Researcher: The binder covers a target surface made of a short helical stretch, the loop and strand after it, and a few neighbouring loops. The target is an IPExxxVDY family protein from Bacteroidota, possibly just one domain of it, and the minibinder has 75 residues.

The target sequence is: MSNHFTLEELELEYPIIYGVSTPLRHIKLGFEIECHPDFLVEFHEDIESYVGKSAHTSFLITYLEDKTQLLVIRNKGTKSLFYPRYKKVDYLLCAIGEDELNPEIIKIITKLKGISICFALDKPQQKEILNFSQLQ

The starting binder is: NLAGLSPEGRAAVLAAELARLKRLDPRDRREEMRVYEEWLRANGMTLDEVMEEQRAVPVEVFAQAHGLSPEEVAN

A model of the two together, with the target as the first chain:
């Protein structure tokens, strides 16, 4: 019997992921974050999901105290969800290139006007991880 | 010093100071933010109030500064 490798056996890397629940559209969310002196916001082109080929609006935020970068991705895309397990999460915060995330970042974001909740998400499994491993 | 400024002048000074703070090297930011918050307090203000004034800027102005079209803002 031949062996085959699952995605989990390949040990794909993925960022730290937080979920955000908010009624704010992506431009308003970026505006709210940039009103805080510790953040810089940069908008860019949509991110395509790996499996579903769904286009997701996104923007980059930089925490200026330590230059930590978080990619903010809208969970609902043109064809599918970026993280289907968390279908009620509106936005995903993906910490790029970090082993740990300064908890002050999440504390500040959670207190912004219009944010309902912000919380850590479980690691993605199976094909979902491909959407996140591409962000590294 | 905010004393004696028009509302427009006050907003411009607050915006300019926020822009300066955002250009600082991370090594300097903690002390500079502490000084900034003390300066606000001396002028009868809080960081939350400054953020509220920034929110009064039309989102279209913010979008234009970031190269977004009016269509992108409306959608």
């Amino acid at each position: 019997m031949s062996n085959h490798f699952t995605l989990e056996e390949l040990e794909l890397e993925y960022p730290i992921i937080y979920g955000v629940s908010t009624p704010l559209r992506h431009i308003k969310l970026g505006f709210e974050i940039e009103c805080h002196p510790d953040f810089l916001v940069e908008f860019h082109e949509d991110i395509e999901s790996y499996v579903g080929k769904s286009a997701h609006t996104s923007f980059l935020i930089t925490y200026l105290e330590d230059k930590t970068q978080l990619l903010v991705i809208r969970n609902k895309g043109t064809k599918s969800l970026f993280y289907p397990r968390y279908k009620k999460v509106d936005y995903l915060l993906c910490a790029i290139g970090e082993d740990e995330l300064n908890p002050e970042i999440i504390k500040i974001i959670t207190k912004l006007k219009g944010i309902s909740i912000c919380f850590a998400l479980d690691k993605p499994q199976q094909k979902e991880i491909l959407n996140f491993s591409q962000l590294q | 010093n905010l004393a004696g400024l028009s509302p427009e002048g006050r907003a411009a000074v607050l915006a300019a100071e926020l822009a300066r703070l955002k250009r600082l090297d991370p090594r300097d930011r903690r002390e500079e933010m502490r000084v900034y918050e003390e300066w606000l307090r001396a002028n009868g203000m809080t960081l939350d109030e400054v953020m509220e004034e920034q929110r009064a800027v039309p989102v279209e102005v913010f979008a234009q500064a970031h190269g977004l079209s009016p269509e992108e803002v409306a959608n």

Modeller: All the structures and outcomes here come from computational predictions of the interface, not from measurement. In the starting model, the binder's first two helices meet the target's loop around Pro37, while its third lies along target Phe31 and Cys35 and reaches Phe43.

Researcher: Binder His66, in the third helix, hydrogen-bonds to target Glu34 and the backbone of Val41, and rests against Phe43. Is His66 to Asn predicted to strengthen or weaken binding?

Modeller: Predicted to weaken it, so His66 stays. The variant has no reliable docked position. Asparagine can form hydrogen bonds, but it probably lacks the reach and the ring to serve all three partners.

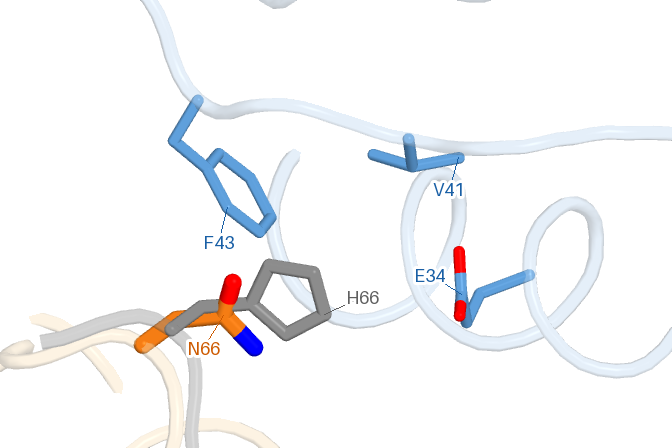
Binder His66 to Asn near target Glu34, Val41 and Phe43, with the old side chain gray, the new one orange and target residues blue. Here and below, any dashes link polar atoms that lie close in one sampled model; some don't hold up in repeat predictions, and the text doesn't count them.

Researcher: Binder Glu49, in the same helix, has no consistent contact with the target. If Glu49 to Gln were built, would it beat the starting design?

Modeller: Most likely, yes, and it becomes the best design so far. Gln49 makes no lasting contact either, and binder Val59 loses touch with target Lys28. The replacement removes a negative charge, but the contacts don't explain the predicted gain.

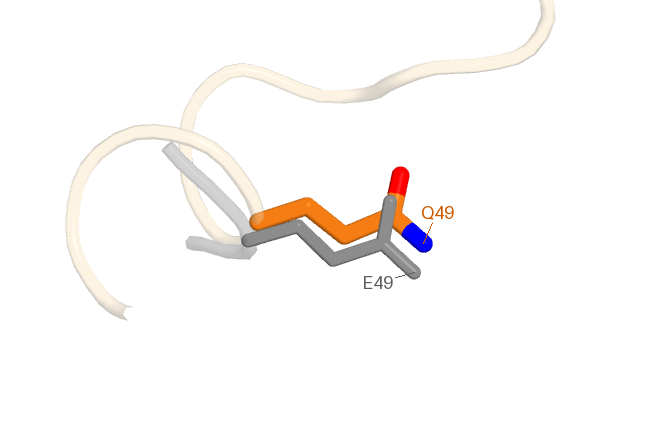
Binder Glu49 to Gln, with no target residue close enough to draw.

Researcher: Binder Ala65, near the end of that helix, also lacks a regular partner. Is predicted binding worse or better with Ala65 to Lys?

Modeller: Neither; it is about unchanged, and the alanine stays. Lys65 forms a salt bridge with target Glu34, and binder Ala74 gains a backbone hydrogen bond to target Arg25. Perhaps the new ion pair barely repays the cost of immobilising a flexible lysine and displacing water.

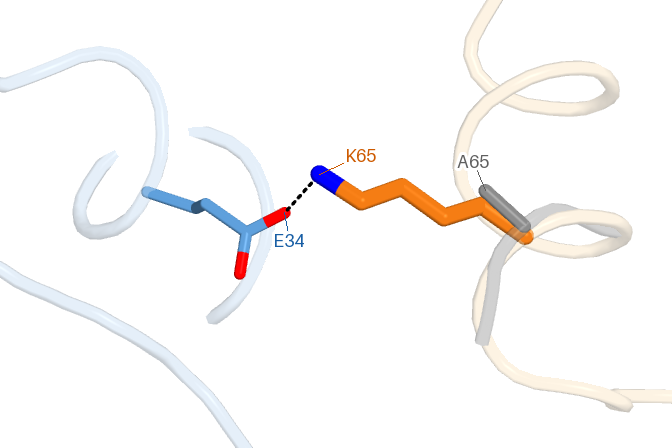
Binder Ala65 to Lys beside target Glu34.

Researcher: Binder Arg55, midway along the third helix, lies against target Glu32, Cys35 and Lys113, forming a salt bridge with Glu32. Is Arg55 to Glu predicted to bind more strongly?

Modeller: No, it appears to bind far more weakly, and we keep Arg55. The model no longer places the binder with confidence. Reversing the charge probably turns attraction to target Glu32 into repulsion.

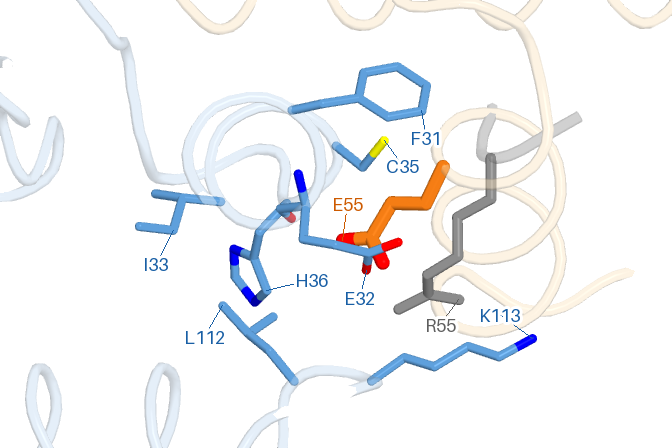
Binder Arg55 to Glu, laid onto the earlier design's pose, near target Phe31, Glu32, Cys35 and Lys113.

Researcher: Binder Pro26, in the second helix, sits against target Lys67, while binder Glu72, in the fourth, just grazes target Ile27. If we make Pro26 to Met and Glu72 to Gln together, do we lose affinity?

Modeller: Yes, predicted affinity falls sharply, so neither is kept. Met26 lies against target Glu65 and Asp66 instead, and Gln72 brushes target His26. Proline's rigidity may help set the start of the second helix, but the two replacements can't be judged separately.

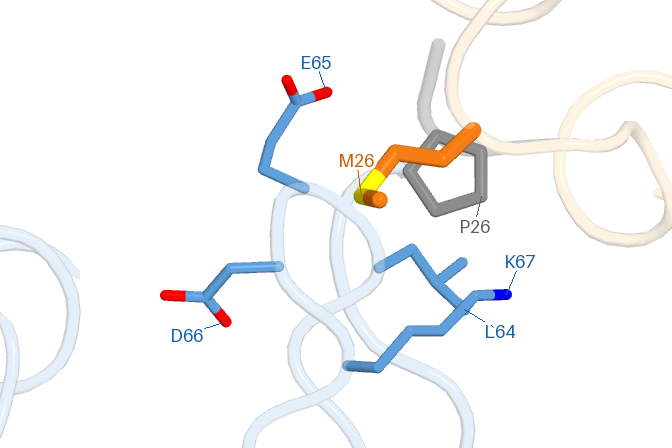
Binder Pro26 to Met beside target Leu64, Glu65, Asp66 and Lys67.

Researcher: Binder Lys22, in the first helix, hydrogen-bonds to the backbone of target Glu34, His36 and Phe39, and touches Pro37 and Leu64. What is the verdict on Lys22 to Leu?

Modeller: Predicted to be highly detrimental, so Lys22 remains. No dependable binding arrangement emerges. Lysine's charged tip suits the backbone carbonyls where the target's helix ends, and leucine would presumably leave them without a hydrogen-bond donor.

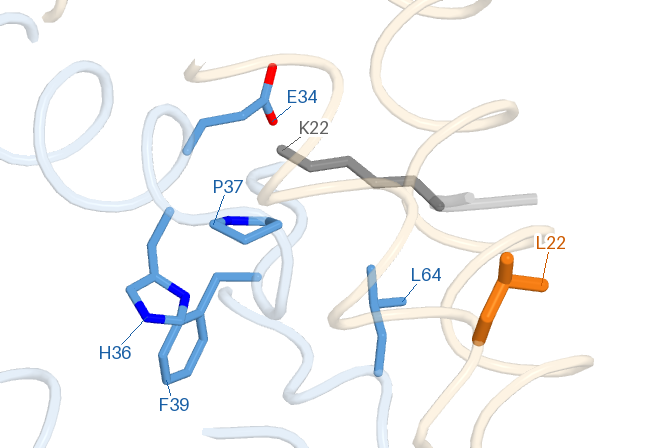
Binder Lys22 to Leu, laid onto the earlier design's pose, near target Glu34, His36, Pro37, Phe39 and Leu64.

Researcher: One turn away, binder Leu18 makes only light contact with target Pro37. Is Leu18 to Phe predicted to strengthen or weaken binding?

Modeller: Predicted to strengthen it, and Phe18 joins Gln49 in the best design so far. The ring settles against target Cys35 and Pro37. Binder Met51 also gains contact with Cys35, while binder Arg29 trades its salt bridge with target Glu65 for simple packing. A broad nonpolar face probably covers this patch better than leucine does.

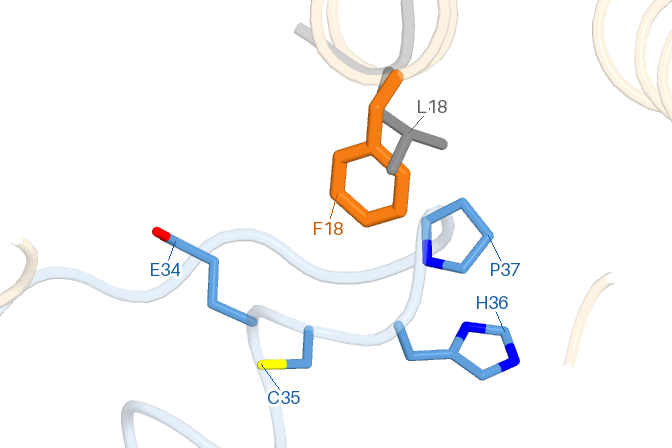
Binder Leu18 to Phe beside target Glu34, Cys35, His36 and Pro37.

Researcher: With that ring now against target Cys35 and Pro37, would Phe18 to His beat the best design so far?

Modeller: Probably not; it is expected to fall short, and Phe18 stays. His18 retains only the Pro37 contact, and binder Lys22 loses its hydrogen bond to target His36. Considering all three residues, this position seems to reward size and hydrophobicity together.

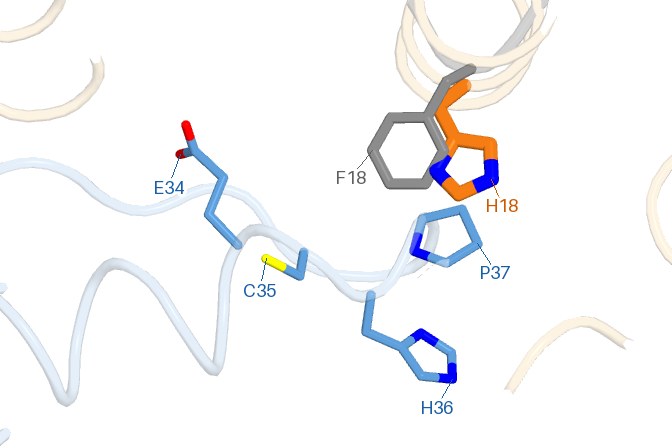
Binder Phe18 to His beside target Glu34, Cys35, His36 and Pro37.

Researcher: Binder Met33, in the second helix, touches target Pro37, while binder Pro58, in the third, has no stable contact. Is predicted binding worse or better with Met33 to Arg plus Pro58 to Val?

Modeller: Better, and both enter the best design so far. Arg33 forms a salt bridge with target Asp38, and Val58 nestles against target Phe31, Glu34 and Cys35. Binder Lys22 and Arg29 gain salt bridges with target Glu34 and Glu65 respectively, though binder Met51 and Gln54 leave Cys35. Charge pairing and added nonpolar contact could both help; this variant alone can't divide the credit.

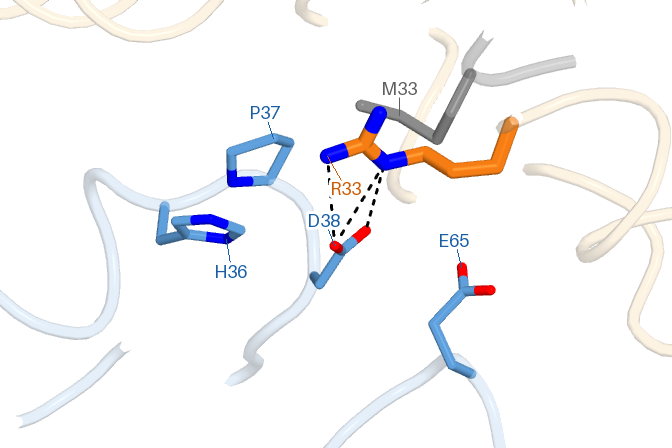
Binder Met33 to Arg beside target His36, Pro37, Asp38 and Glu65.

Researcher: Binder Lys22 now has that salt bridge, its backbone hydrogen bonds, and contact with target Pro37, Leu40 and Leu64. Is Lys22 to Arg predicted to bind more strongly?

Modeller: No, it appears to bind more weakly, so lysine is retained. Arg22 engages only target Glu34, through packing and a backbone hydrogen bond. Positive charge alone seems insufficient: arginine's wide, flat end probably fits the carbonyl cluster less well than lysine's compact tip.

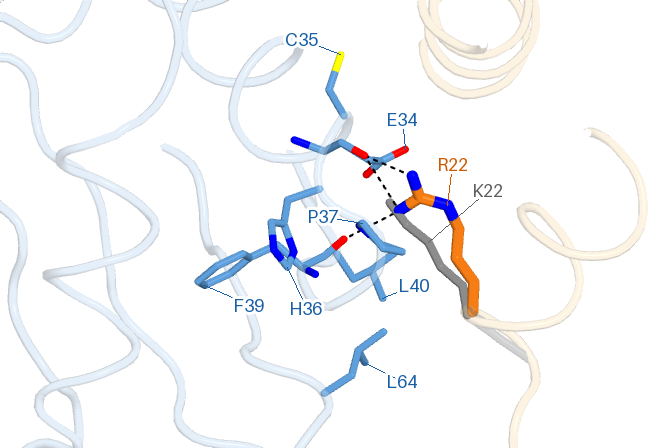
Binder Lys22 to Arg near target Glu34, His36, Pro37, Phe39, Leu40 and Leu64.

Researcher: Binder Arg29, in the second helix, hydrogen-bonds to the backbone of target Pro37, pairs with Asp38 and Glu65, and lies against Leu64. If we combine Arg29 to Ile with Lys22 to Leu, at the lysine in that carbonyl cluster, do we lose affinity?

Modeller: Yes, predicted affinity drops steeply, and both are discarded. Neither new side chain holds a contact, and binder Phe18 and Leu21 come away from target Pro37. Losing the polar anchors probably lets the binder shift. Leu22 was already very damaging alone, so Ile29's share is unknown.

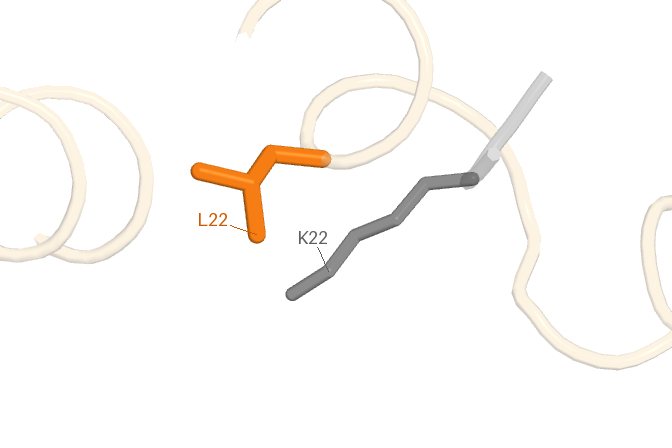
Binder Lys22 to Leu, with the old binder laid onto the new pose and no target residue close enough to draw.

Researcher: Binder Val73, in the fourth helix, rests on target Phe31. What is the verdict on Val73 to Tyr?

Modeller: Strongly detrimental in the prediction, so valine stays. Tyr73 leaves Phe31 and only skims target Ile27 and Lys28. The ring may be too bulky for the space valine occupies.

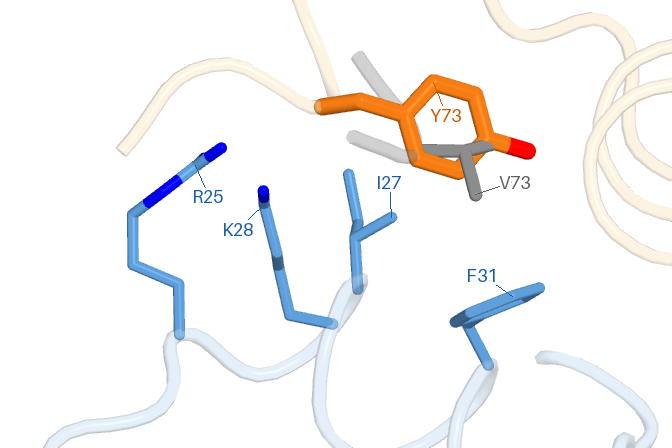
Binder Val73 to Tyr near target Arg25, Ile27, Lys28 and Phe31.

Researcher: Binder Arg33 lies against target Asp38 and pairs with its charge. Is Arg33 to Met, with Val58 left in place, predicted to strengthen or weaken binding?

Modeller: Predicted to weaken it greatly, and Arg33 is kept. Met33 returns to target Pro37, and the salt bridge disappears. This isolates the arginine's value in the current design, which probably comes from complementing the acidic Asp38. Val58's own contribution remains untested.

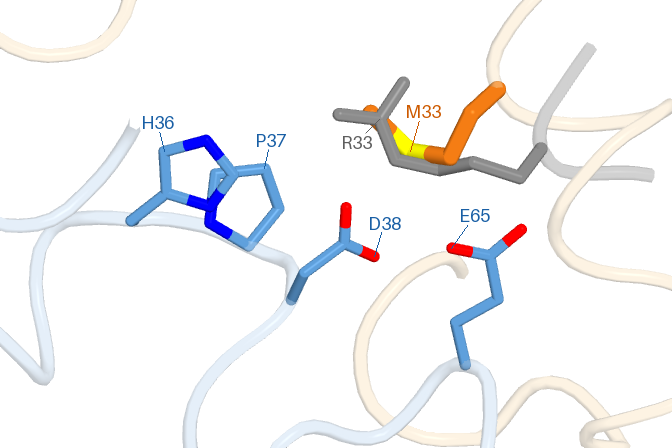
Binder Arg33 to Met beside target His36, Pro37, Asp38 and Glu65.

Researcher: Binder Arg29 and Arg33 both pair with target Asp38, and Arg29 with Glu65 too. Would a variant with Arg29 to Tyr and Arg33 to Met beat the best design so far?

Modeller: Probably not; it is predicted to fall far short, so both arginines stay. Tyr29 still hydrogen-bonds to the backbone of target Pro37 and touches Leu64, while Met33 hardly reaches Pro37. Binder Arg23 and Arg30 find target Glu34 and Glu65, apparently without compensating for the lost salt bridges. Met33 alone causes a large drop, so Tyr29's effect is unclear.

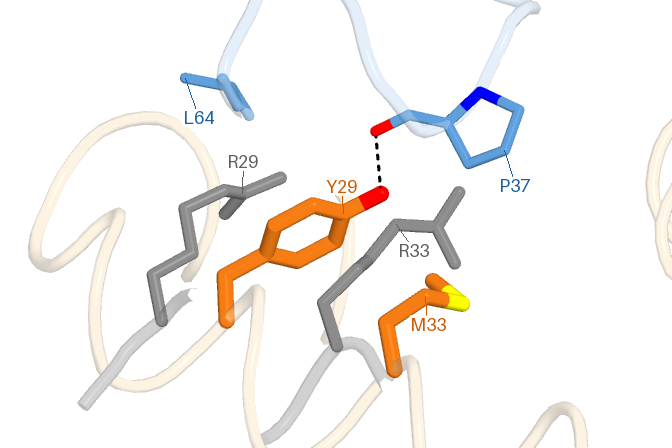
Binder Arg29 to Tyr and Arg33 to Met near target Pro37 and Leu64, with the old binder laid onto the new pose.

Researcher: In the third helix, binder Glu52 pairs with target Lys113. Binder Arg55 pairs with target Glu32, touches Phe31 and Lys113, and sits near the like-charged Lys28. Is predicted binding worse or better with Glu52 to Asn plus Arg55 to Phe?

Modeller: Much worse, and neither is adopted. The binder's placement becomes uncertain. Neutral side chains can't maintain either salt bridge, which probably outweighs any relief from repulsion, though either replacement could be responsible.

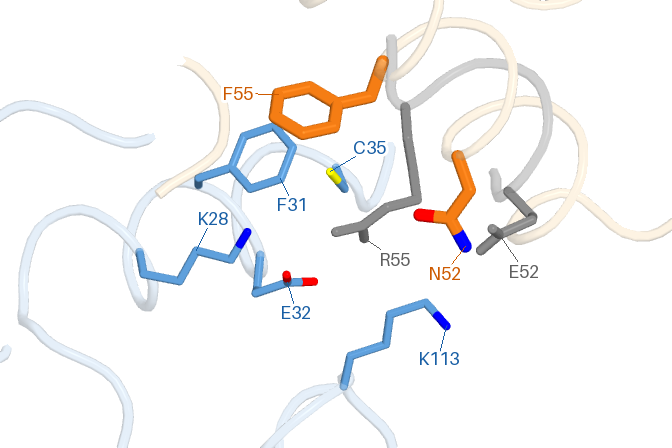
Binder Arg55 to Phe and Glu52 to Asn, laid onto the earlier design's pose, near target Lys28, Phe31, Glu32, Cys35 and Lys113.

Researcher: Binder Arg30, in the second helix, only brushes target Glu65, while Arg33 pairs with target Asp38. Is Arg30 to Lys with Arg33 to Leu predicted to bind more strongly?

Modeller: No, it appears to bind much more weakly, and both are dropped. Lys30 still brushes Glu65, Leu33 scarcely meets Asp38 and Glu65, and binder Lys22 loses its hold on target His36 and Leu40. The missing charge at binder position 33 is the likelier cause, as with methionine, although Lys30 isn't tested alone.

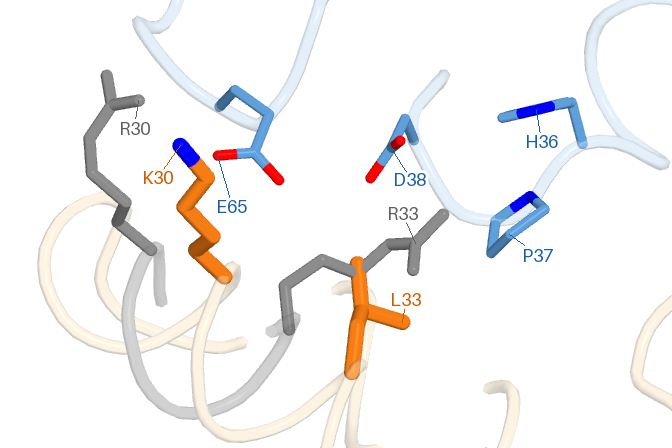
Binder Arg33 to Leu and Arg30 to Lys near target His36, Pro37, Asp38 and Glu65.

Researcher: Which design comes out best overall?

Modeller: The one carrying Glu49 to Gln, Leu18 to Phe, Met33 to Arg and Pro58 to Val. It is predicted to bind far better than the start, with a confidently modelled interface.

Its sequence is: NLAGLSPEGRAAVLAAEFARLKRLDPRDRREERRVYEEWLRANGMTLDQVMEEQRAVVVEVFAQAHGLSPEEVAN

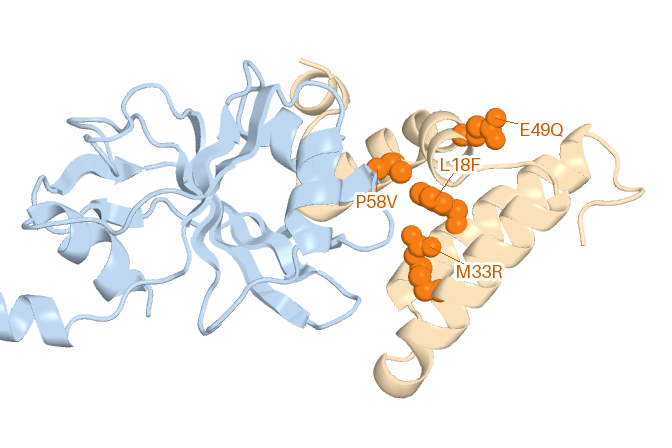
The final complex, with the target pale blue, the binder pale orange and side chains that differ from the start as orange spheres.

Researcher: What does this target want from a binder?

Modeller: The predictions favor precise polar anchors around nonpolar packing. Binder position 22 wants lysine for the backbone of target Glu34, His36 and Phe39. Arginines at binder positions 29 and 33 complement target Asp38 and Glu65, with the evidence clearest for 33. Binder Arg55 and Glu52 match target Glu32 and Lys113, and binder His66 suits target Val41 and Phe43.

For packing, the models favor phenylalanine at binder position 18 over target Pro37, and compact Val73 against target Phe31, which binder Val58, Val59 and Phe62 also cover. Binder Gln49 is preferred to glutamate for reasons the contacts don't reveal. The predictions argue against making the charged anchors hydrophobic, reversing the charge at 55, shortening His66, putting a bulky ring at 73, or assuming arginine can stand in for Lys22.